Mutating an antibody Fv against a bacterial DUF4440 domain-containing protein

Target: MSGAGLPADAALAAGLEVLERALHAPAVRADPERLDALLDEDFSEIGSSGQCYGRDAALQEIPLERAQVLIESEQYAVWLLADGLAQVRYRSRHYLDGQPQGWVLRSSLWRRHGDGWRMLFHQGTPEAR

Starting Fv: VH: QVQLQHSGGGLEQPGGSLRISCAASGFTFSDNSMSWVRQAPGKGLQWVSTIMARDGSTHYADSVRGRFTVSRDTSKNMVYLQMNSLRVEDTALYYCVKHGYRTDFWGQGTLVTVSS VL: DIQMTQSPATLSVSPGETVTLSCRASQSIGYDLAWYRHKAGQAPMILVSGKNKRASGAPARFSGSGYGTEFTLTITSLQSEDFAVYYCLQNREFPFTFGQGTKVEVK

Predicted complex (target, then binder):
């Protein structure tokens, strides 16, 4: 059973996809308090440009994107890596002022926090081709 | 603890150029957006410019767009404001500001005087 | 650009009074409004941030209220350090804009 405990059960997978998609919703992205509730206190990310960002930049700067940034996402897969630690993988693309950007492969780590989950880490890698 | 140390102010003539600087310490510099805010003598506060941490984009007040350039050097923890085509109305005390989620920090300011 | 209008321009009050300052935006800014106190010779101090939350380190006597275009700052039991100029700032969209300020002075 090498890696066999990695696929999340259907309930967990659906729940984490909902949380990941919540971070894409314009209303959530415009609201620092809702972002704060979904991000782990140790949150960090590596953007598709290769730059590293932390919690402060996310809370300060994502709300300034407003409705000019829309996110389309698909092909979700969720893995339970350990008790209280899960990985969400998918692809997404942003629309900037109505213009579609390239697809980016995404990986997020979610860590249990009380009765819920918070995003610990996010990374994007531009899709090949 | 957060520290913002100003330098580079002084006297310049209309049409001239000046660069002012802000040295930052006590926080993760690369993870924070930074702004310049100014106050002309006898006037209120005016936001001048912001440089964003995540994408490096820069934003300017209408009165300075095209004349001022904000930049940063992450290796030196420095924020700069290059001021070109100076006008008398650019005379002000210029503050460097570190933004935070539920607070911010302001430097002491540096005085820029533009007069003939 | 979003214009911010503060009122009154000047307020003369005694220590210990409760005062209310007003700020109006030219278009809706949701909750994206901050309040600052600026004492002469010092850097401005943030008092209230988004969603009318008191900023870290701000005295409990300061409270914000409002949504959309109309906002207030209330100072209960005014202290000596509160005789200063107060600014509102919209940080919803660039260019960020301050109001012109309200001067609170001793009667």
């Amino acid at each position: 059973m090498s890696g066999a405990g990695l696929p999340a059960d259907a309930a967990l997978a659906a729940g984490l996809e909902v949380l990941e998609r919540a971070l894409h919703a314009p209303a959530v992205r415009a609201d620092p308090e809702r972002l704060d509730a979904l991000l782990d206190e140790d949150f960090s990310e590596i953007g598709s440009s290769g730059q590293c960002y932390g919690r402060d930049a996310a809370l300060q700067e994502i709300p300034l994107e407003r409705a000019q940034v829309l996110i389309e996402s698909e092909q979700y897969a969720v893995w339970l890596l350990a008790d209280g630690l899960a990985q969400v993988r998918y692809r997404s693309r942003h629309y900037l002022d109505g213009q579609p950007q390239g697809w980016v492969l995404r990986s997020s780590l979610w860590r249990r926090h009380g009765d819920g989950w918070r995003m610990l880490f996010h990374q994007g890698t531009p899709e090949a081709r | 603890q957060v520290q913002l140390q100003h330098s580079g102010g002084g006297l310049e003539q209309p049409g001239g150029s000046l660069r002012i600087s802000c040295a930052a310490s006590g926080f993760t510099f690369s993870d924070n957006s930074m702004s310049w805010v100014r106050q002309a003598p006898g006037k209120g506060l005016q936001w001048v410019s912001t440089i964003m941490a995540r994408d490096g984009s820069t934003h300017y007040a209408d009165s300075v767009r095209g004349r001022f350039t904000v930049s940063r050097d992450t290796s030196k923890n420095m924020v700069y404001l290059q001021m070109n085509s100076l006008r008398v109305e650019d005379t002000a005390l210029y503050y460097c500001v570190k933004h935070g989620y539920r607070t911010d920090f302001w430097g002491q300011g540096t005085l820029v005087t533009v007069s003939s | 650009d979003i214009q911010m209008t503060q009122s009154p321009a000047t307020l003369s009050v005694s220590p210990g009074e409760t005062v209310t300052l007003s700020c109006r935006a030219s278009q809706s800014i949701g909750y994206d409004l901050a309040w600052y106190r600026h004492k002469a010779g010092q850097a401005p101090m943030i008092l209230v941030s988004g969603k009318n939350k008191r900023a870290s380190g701000a005295p409990a006597r300061f409270s914000g209220s409002g949504y959309g275009t109309e906002f207030t700052l209330t100072i209960t039991s005014l202290q000596s350090e509160d005789f200063a100029v107060y600014y509102c700032l919209q940080n919803r969209e660039f260019p960020f804009t301050f109001g012109q300020g309200t001067k609170v002075e001793v009667k």

The site is largely helical. It includes the target's P32, E33 and D36 and the stretch from R55 to I62, flanked by strand residues Q51 to G54 and a loop bearing L64. Antibody residues are marked VH or VL, and unmarked residues belong to the target. Numbering runs sequentially along each chain, with no antibody scheme. All structures and outcomes here are computed, not measured. Each candidate is made from the incumbent, the best design so far.

1. VH G56D replaces a CDR-H2 glycine with no stable target contact. Is this candidate predicted to bind at least as well as the starting Fv? Yes, it surpasses it and becomes the incumbent. The aspartate only grazes Q51, and VH R54 loses its salt bridge to E45, so the contacts do not explain the gain.

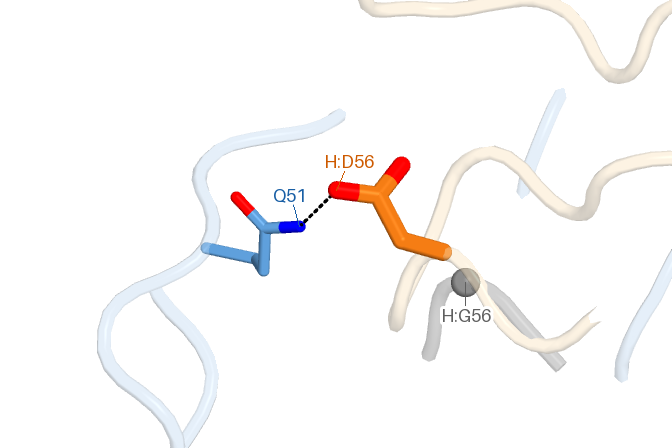
VH G56D beside Q51, with the old residue gray, the new one orange and target residues blue. Only one of the repeated predictions is pictured each time, with dashes for its possible hydrogen bonds; only those that persist from model to model count as bonds in the text.

2. VH M52G + VL K51R changes a methionine resting against E61 and L64 and a lysine salt-bridged to the target's D31 and E33. True or false: candidate and incumbent should bind about equally? False; predicted binding is far worse, and the incumbent stays. No reliable pose emerges. Losing the methionine's nonpolar surface may be costly, but the two effects cannot be separated.

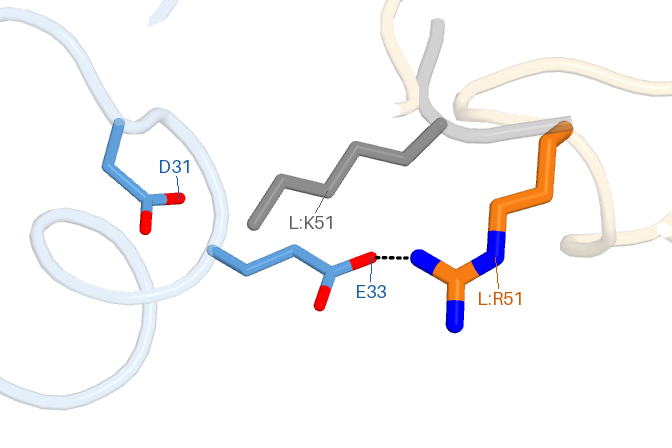
VL K51R with the target's D31 and E33.

3. VH D31E + VH M52F alters that same methionine and an aspartate that hydrogen-bonds to the backbone of G54 and A57, close to the like-charged D56. Is predicted binding tighter or looser? Neither; it is about the same, and the incumbent stays. The phenylalanine keeps the contacts with E61 and L64, while the glutamate only skims Y53, G54, D56 and A57. Both mutations may be neutral, or they may cancel.

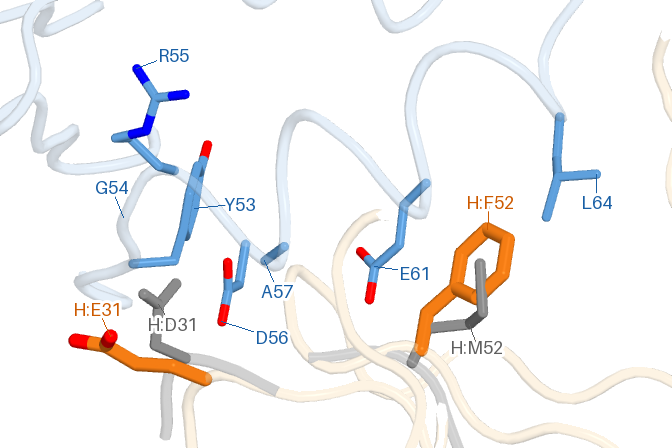
VH D31E + VH M52F with Y53 to A57, E61 and L64.

4. VH A53Y + VH R54H changes two CDR-H2 residues whose backbones hydrogen-bond to E61; the arginine also lies against Y53, A57 and E61. Does the candidate at least match the incumbent? No, it is predicted to fall far short and is dropped. With no trustworthy pose, one can only guess that a tyrosine crowds the loop or that histidine covers the arginine's patch poorly.

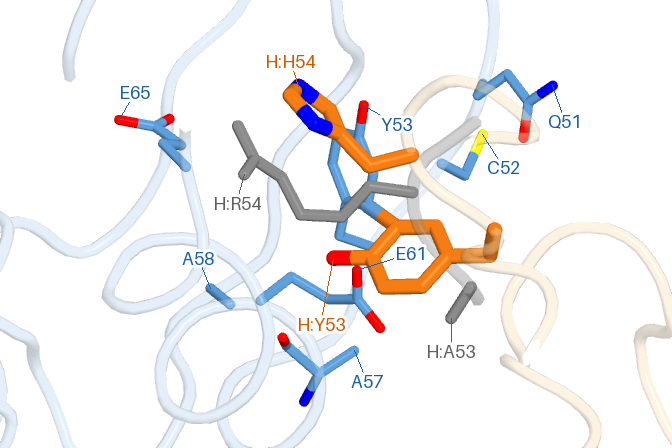
VH A53Y + VH R54H with Q51 to Y53, A57, A58, E61 and E65.

5. VH M52F + VH H99E replaces the methionine on E61 and L64 and a CDR-H3 histidine that brushes Q60. Is it true that predicted binding stays level? No, it improves, and both mutations are kept. The new side chains meet the same partners, while VH S33 gains a hydrogen bond to E61. VH D31 is no longer close to the charge of D56, though it gives up some contact with G54 and A57. A small shift in fit may be responsible, but neither mutation can take the credit alone.

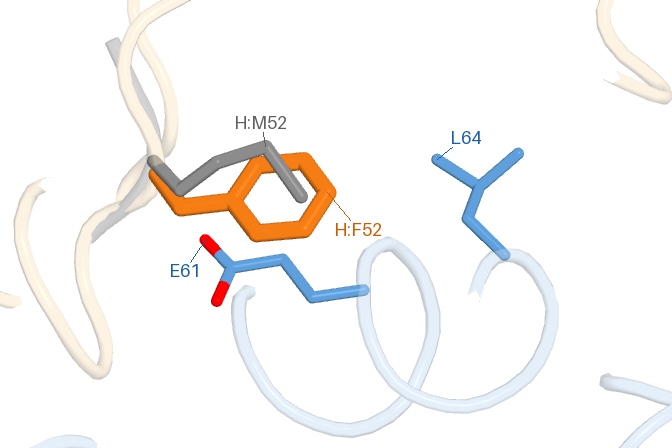
VH M52F with E61 and L64.

6. VH D55H + VL D32W replaces two aspartates, the first in faint contact with Q51, the second without a steady partner. Should the candidate bind more tightly or more loosely than the incumbent? More loosely, by prediction, so it is set aside. The histidine just reaches E65, and the tryptophan lies against P32 and P63. The ring may be too bulky there, or the VH mutation may carry the cost.

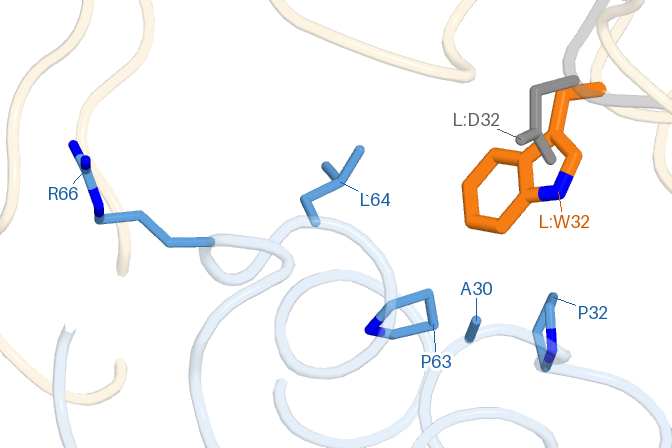
VL D32W with A30, P32, P63, L64 and R66.

7. VH S33T + VH D55L changes the serine hydrogen-bonded to E61 and the aspartate near Q51. Does this candidate clear the incumbent's bar? No, its computed binding is far worse, and it is discarded. The threonine keeps the hydrogen bond, the leucine meets E61 and E65, and salt bridges form from VH R54 to E45 and VH K98 to D56. VH D31 loses its backbone bond to A57, but the contacts hardly account for so large a fall.

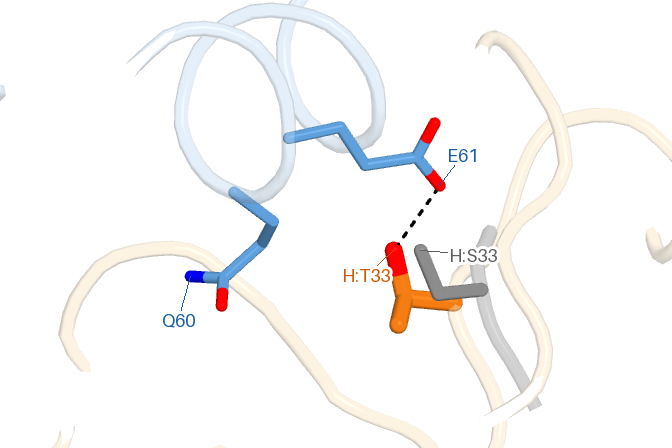
VH S33T with Q60 and E61.

8. VH N32Y replaces a CDR-H1 asparagine that hydrogen-bonds to D56. True or false: predicted binding is about equal to the incumbent's? True, and the incumbent stays. The new tyrosine and VH Y101 both lean on D56, while VH D31 loses its hydrogen bonds to G54 and A57. Added surface contact plausibly offsets the lost polar bonds.

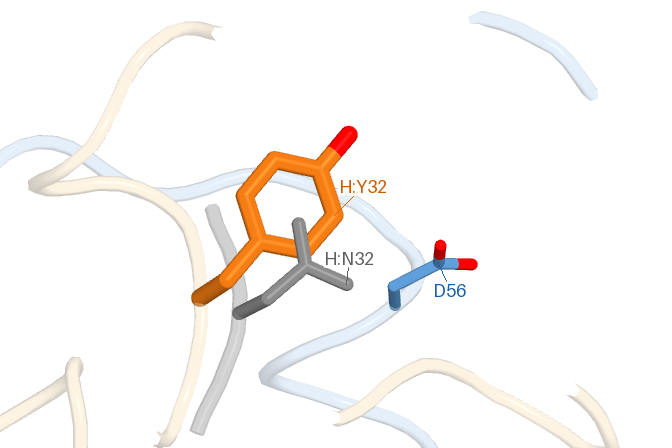
VH N32Y with D56.

9. VL R92P replaces a CDR-L3 arginine in glancing contact with L64. Does modelled binding tighten or loosen? It loosens, so the arginine is retained. The proline makes only faint contact with P63, L64 and R66. Since proline restricts the backbone, it may disturb the loop that presents VL F94 and VL F96 to L64.

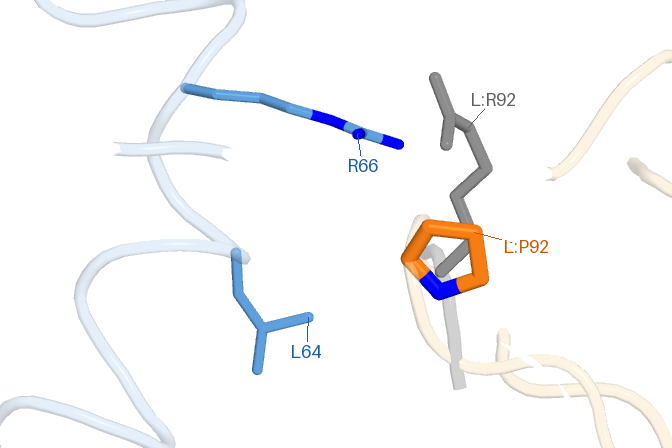
VL R92P with L64 and R66.

10. VH S33G + VL F94N changes the serine bonded to E61 and a phenylalanine resting on L64. Is the candidate at least as good as the incumbent? No, it is predicted to bind far worse and is dropped. No dependable pose is found. Losing the hydroxyl, the aromatic cover for L64, or both could be the cause.

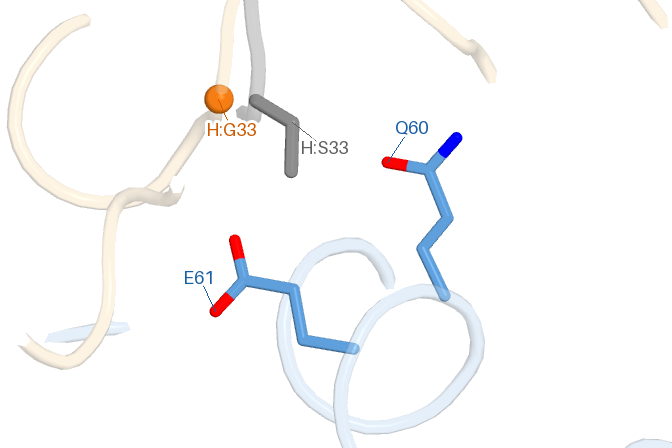
VH S33G, laid onto the earlier design's pose, with Q60 and E61.

11. VH D31W + VH Y101W + VL D32V changes three loops. The VH aspartate bonds to the backbone of G54 and A57, the tyrosine touches P32, D36 and L59, and the VL aspartate has no lasting contact. Is it true that candidate and incumbent should bind alike? No, predicted binding is better, and all three mutations carry forward. VH W31 spreads over S44, C52, Y53 and G54. VH W101 keeps the tyrosine's partners, adds E33 and D56, and hydrogen-bonds to D36 and, through its backbone, to D56. VL V32 meets P32, while VH N32 loses its bond to D56. Broader contact and fewer carboxylates facing an acidic site probably help, though each mutation's share is unknown.

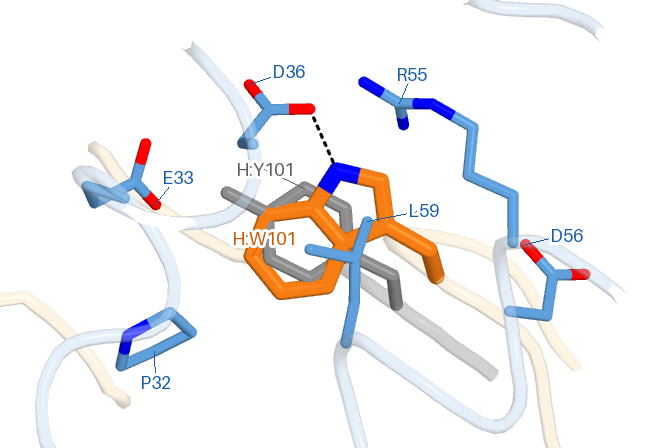
VH Y101W with P32, E33, D36, R55, D56 and L59.

12. VL F96K replaces a CDR-L3 ring that sits against L64. Is the expected binding tighter or looser? Neither; it is about as good, and the incumbent stays. The lysine scarcely reaches L64, which suggests that this ring's contact is dispensable.

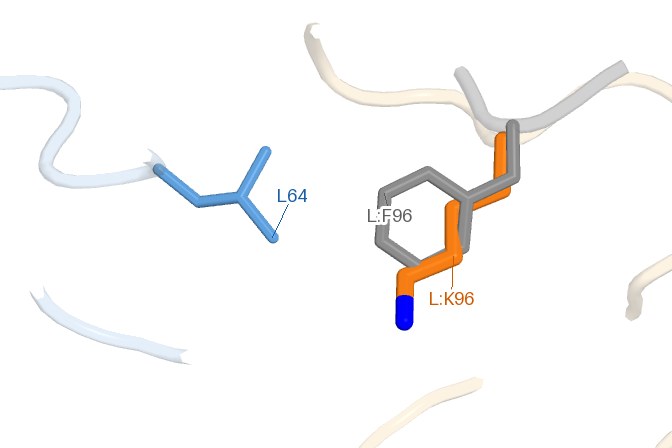
VL F96K with L64.

13. VH R54F + VH E99K + VL V32L changes an arginine lying along Y53, A57, E61 and I62 near the like-charged R29, a glutamate grazing Q60, and the valine on P32. Does the candidate reach the incumbent's level? Yes, it is predicted to match it, but does not replace it. The phenylalanine covers the arginine's patch plus A58 and keeps the backbone bond to E61. The lysine settles against Q60, and the leucine stays on P32. Bulk may matter more than charge at VH 54, and VH 99 does not appear to need an acid.

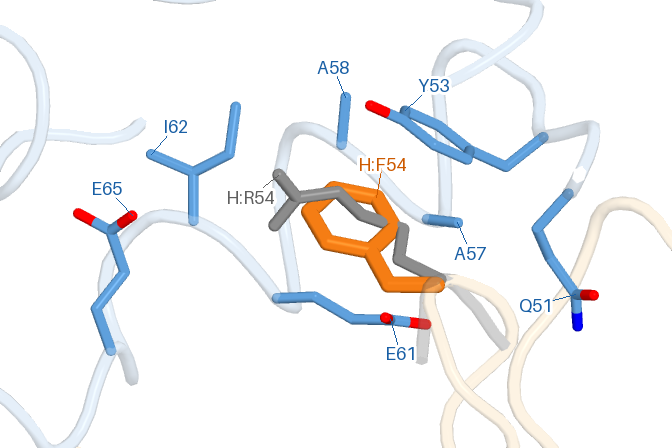
VH R54F with Q51, Y53, A57, A58, E61, I62 and E65.

14. VH N32R + VL V32I replaces an asparagine now only brushing D56 and the valine against P32. True or false: computed binding is about unchanged? True, so the incumbent holds. The arginine forms a salt bridge with D56 and the isoleucine remains on P32, but VH W101 loses its hydrogen bond to D36. The gain and the loss may balance.

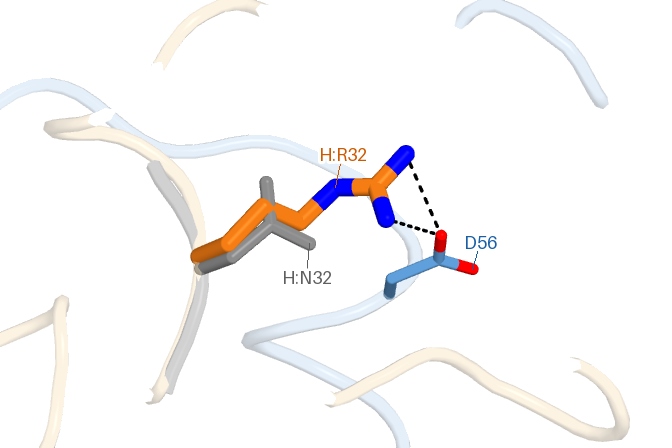
VH N32R with D56.

15. VH W31D + VH F52L replaces the tryptophan over S44, C52, Y53 and G54 and the phenylalanine against E61 and L64. Is the candidate expected to bind more tightly or more loosely? More loosely, and it is set aside. The aspartate keeps only G54, the leucine keeps only E61, and VH W101 no longer presses against D36. Reduced aromatic coverage is a likely cause, at either position or both.

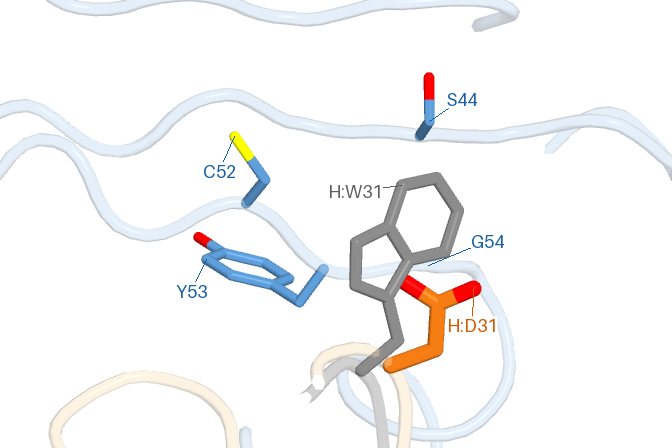
VH W31D with S44, C52, Y53 and G54.

The best design overall is candidate 11, which carries VH D31W + VH M52F + VH G56D + VH H99E + VH Y101W + VL D32V. It is predicted to bind far better than the starting Fv, with a confidently modelled interface.

Final Fv: VH: QVQLQHSGGGLEQPGGSLRISCAASGFTFSWNSMSWVRQAPGKGLQWVSTIFARDDSTHYADSVRGRFTVSRDTSKNMVYLQMNSLRVEDTALYYCVKEGWRTDFWGQGTLVTVSS VL: DIQMTQSPATLSVSPGETVTLSCRASQSIGYVLAWYRHKAGQAPMILVSGKNKRASGAPARFSGSGYGTEFTLTITSLQSEDFAVYYCLQNREFPFTFGQGTKVEVK

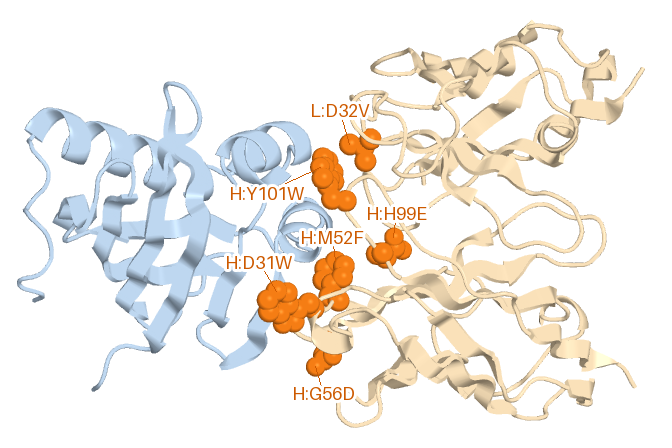
The final complex, with the target pale blue, the Fv pale orange and side chains that differ from the start as orange spheres.

The predictions favor large aromatic side chains on three patches: VH W31 on the strand surface around Y53, VH F52 against E61 and L64, and VH W101 across P32, D36 and L59. Each arrived with other mutations, so the support is for the combination. An aliphatic residue at VL 32 suits P32, with valine, leucine and isoleucine all appearing acceptable, and VL F94 covers L64. Polar contacts complete the interface: VH S33 and the backbones of VH A53 and VH R54 hydrogen-bond to E61, and VH R102 forms salt bridges with E33 and D36.

There seems to be latitude at VH 32, VH 99 and VL 96, and room for phenylalanine at VH 54. The predictions disfavor proline at VL 92. On the weaker evidence of paired mutations, they also argue against shrinking VH 31, VH 52 or VL 94, replacing VH S33 or VH D55, and placing a large ring at VH 53 or VL 32.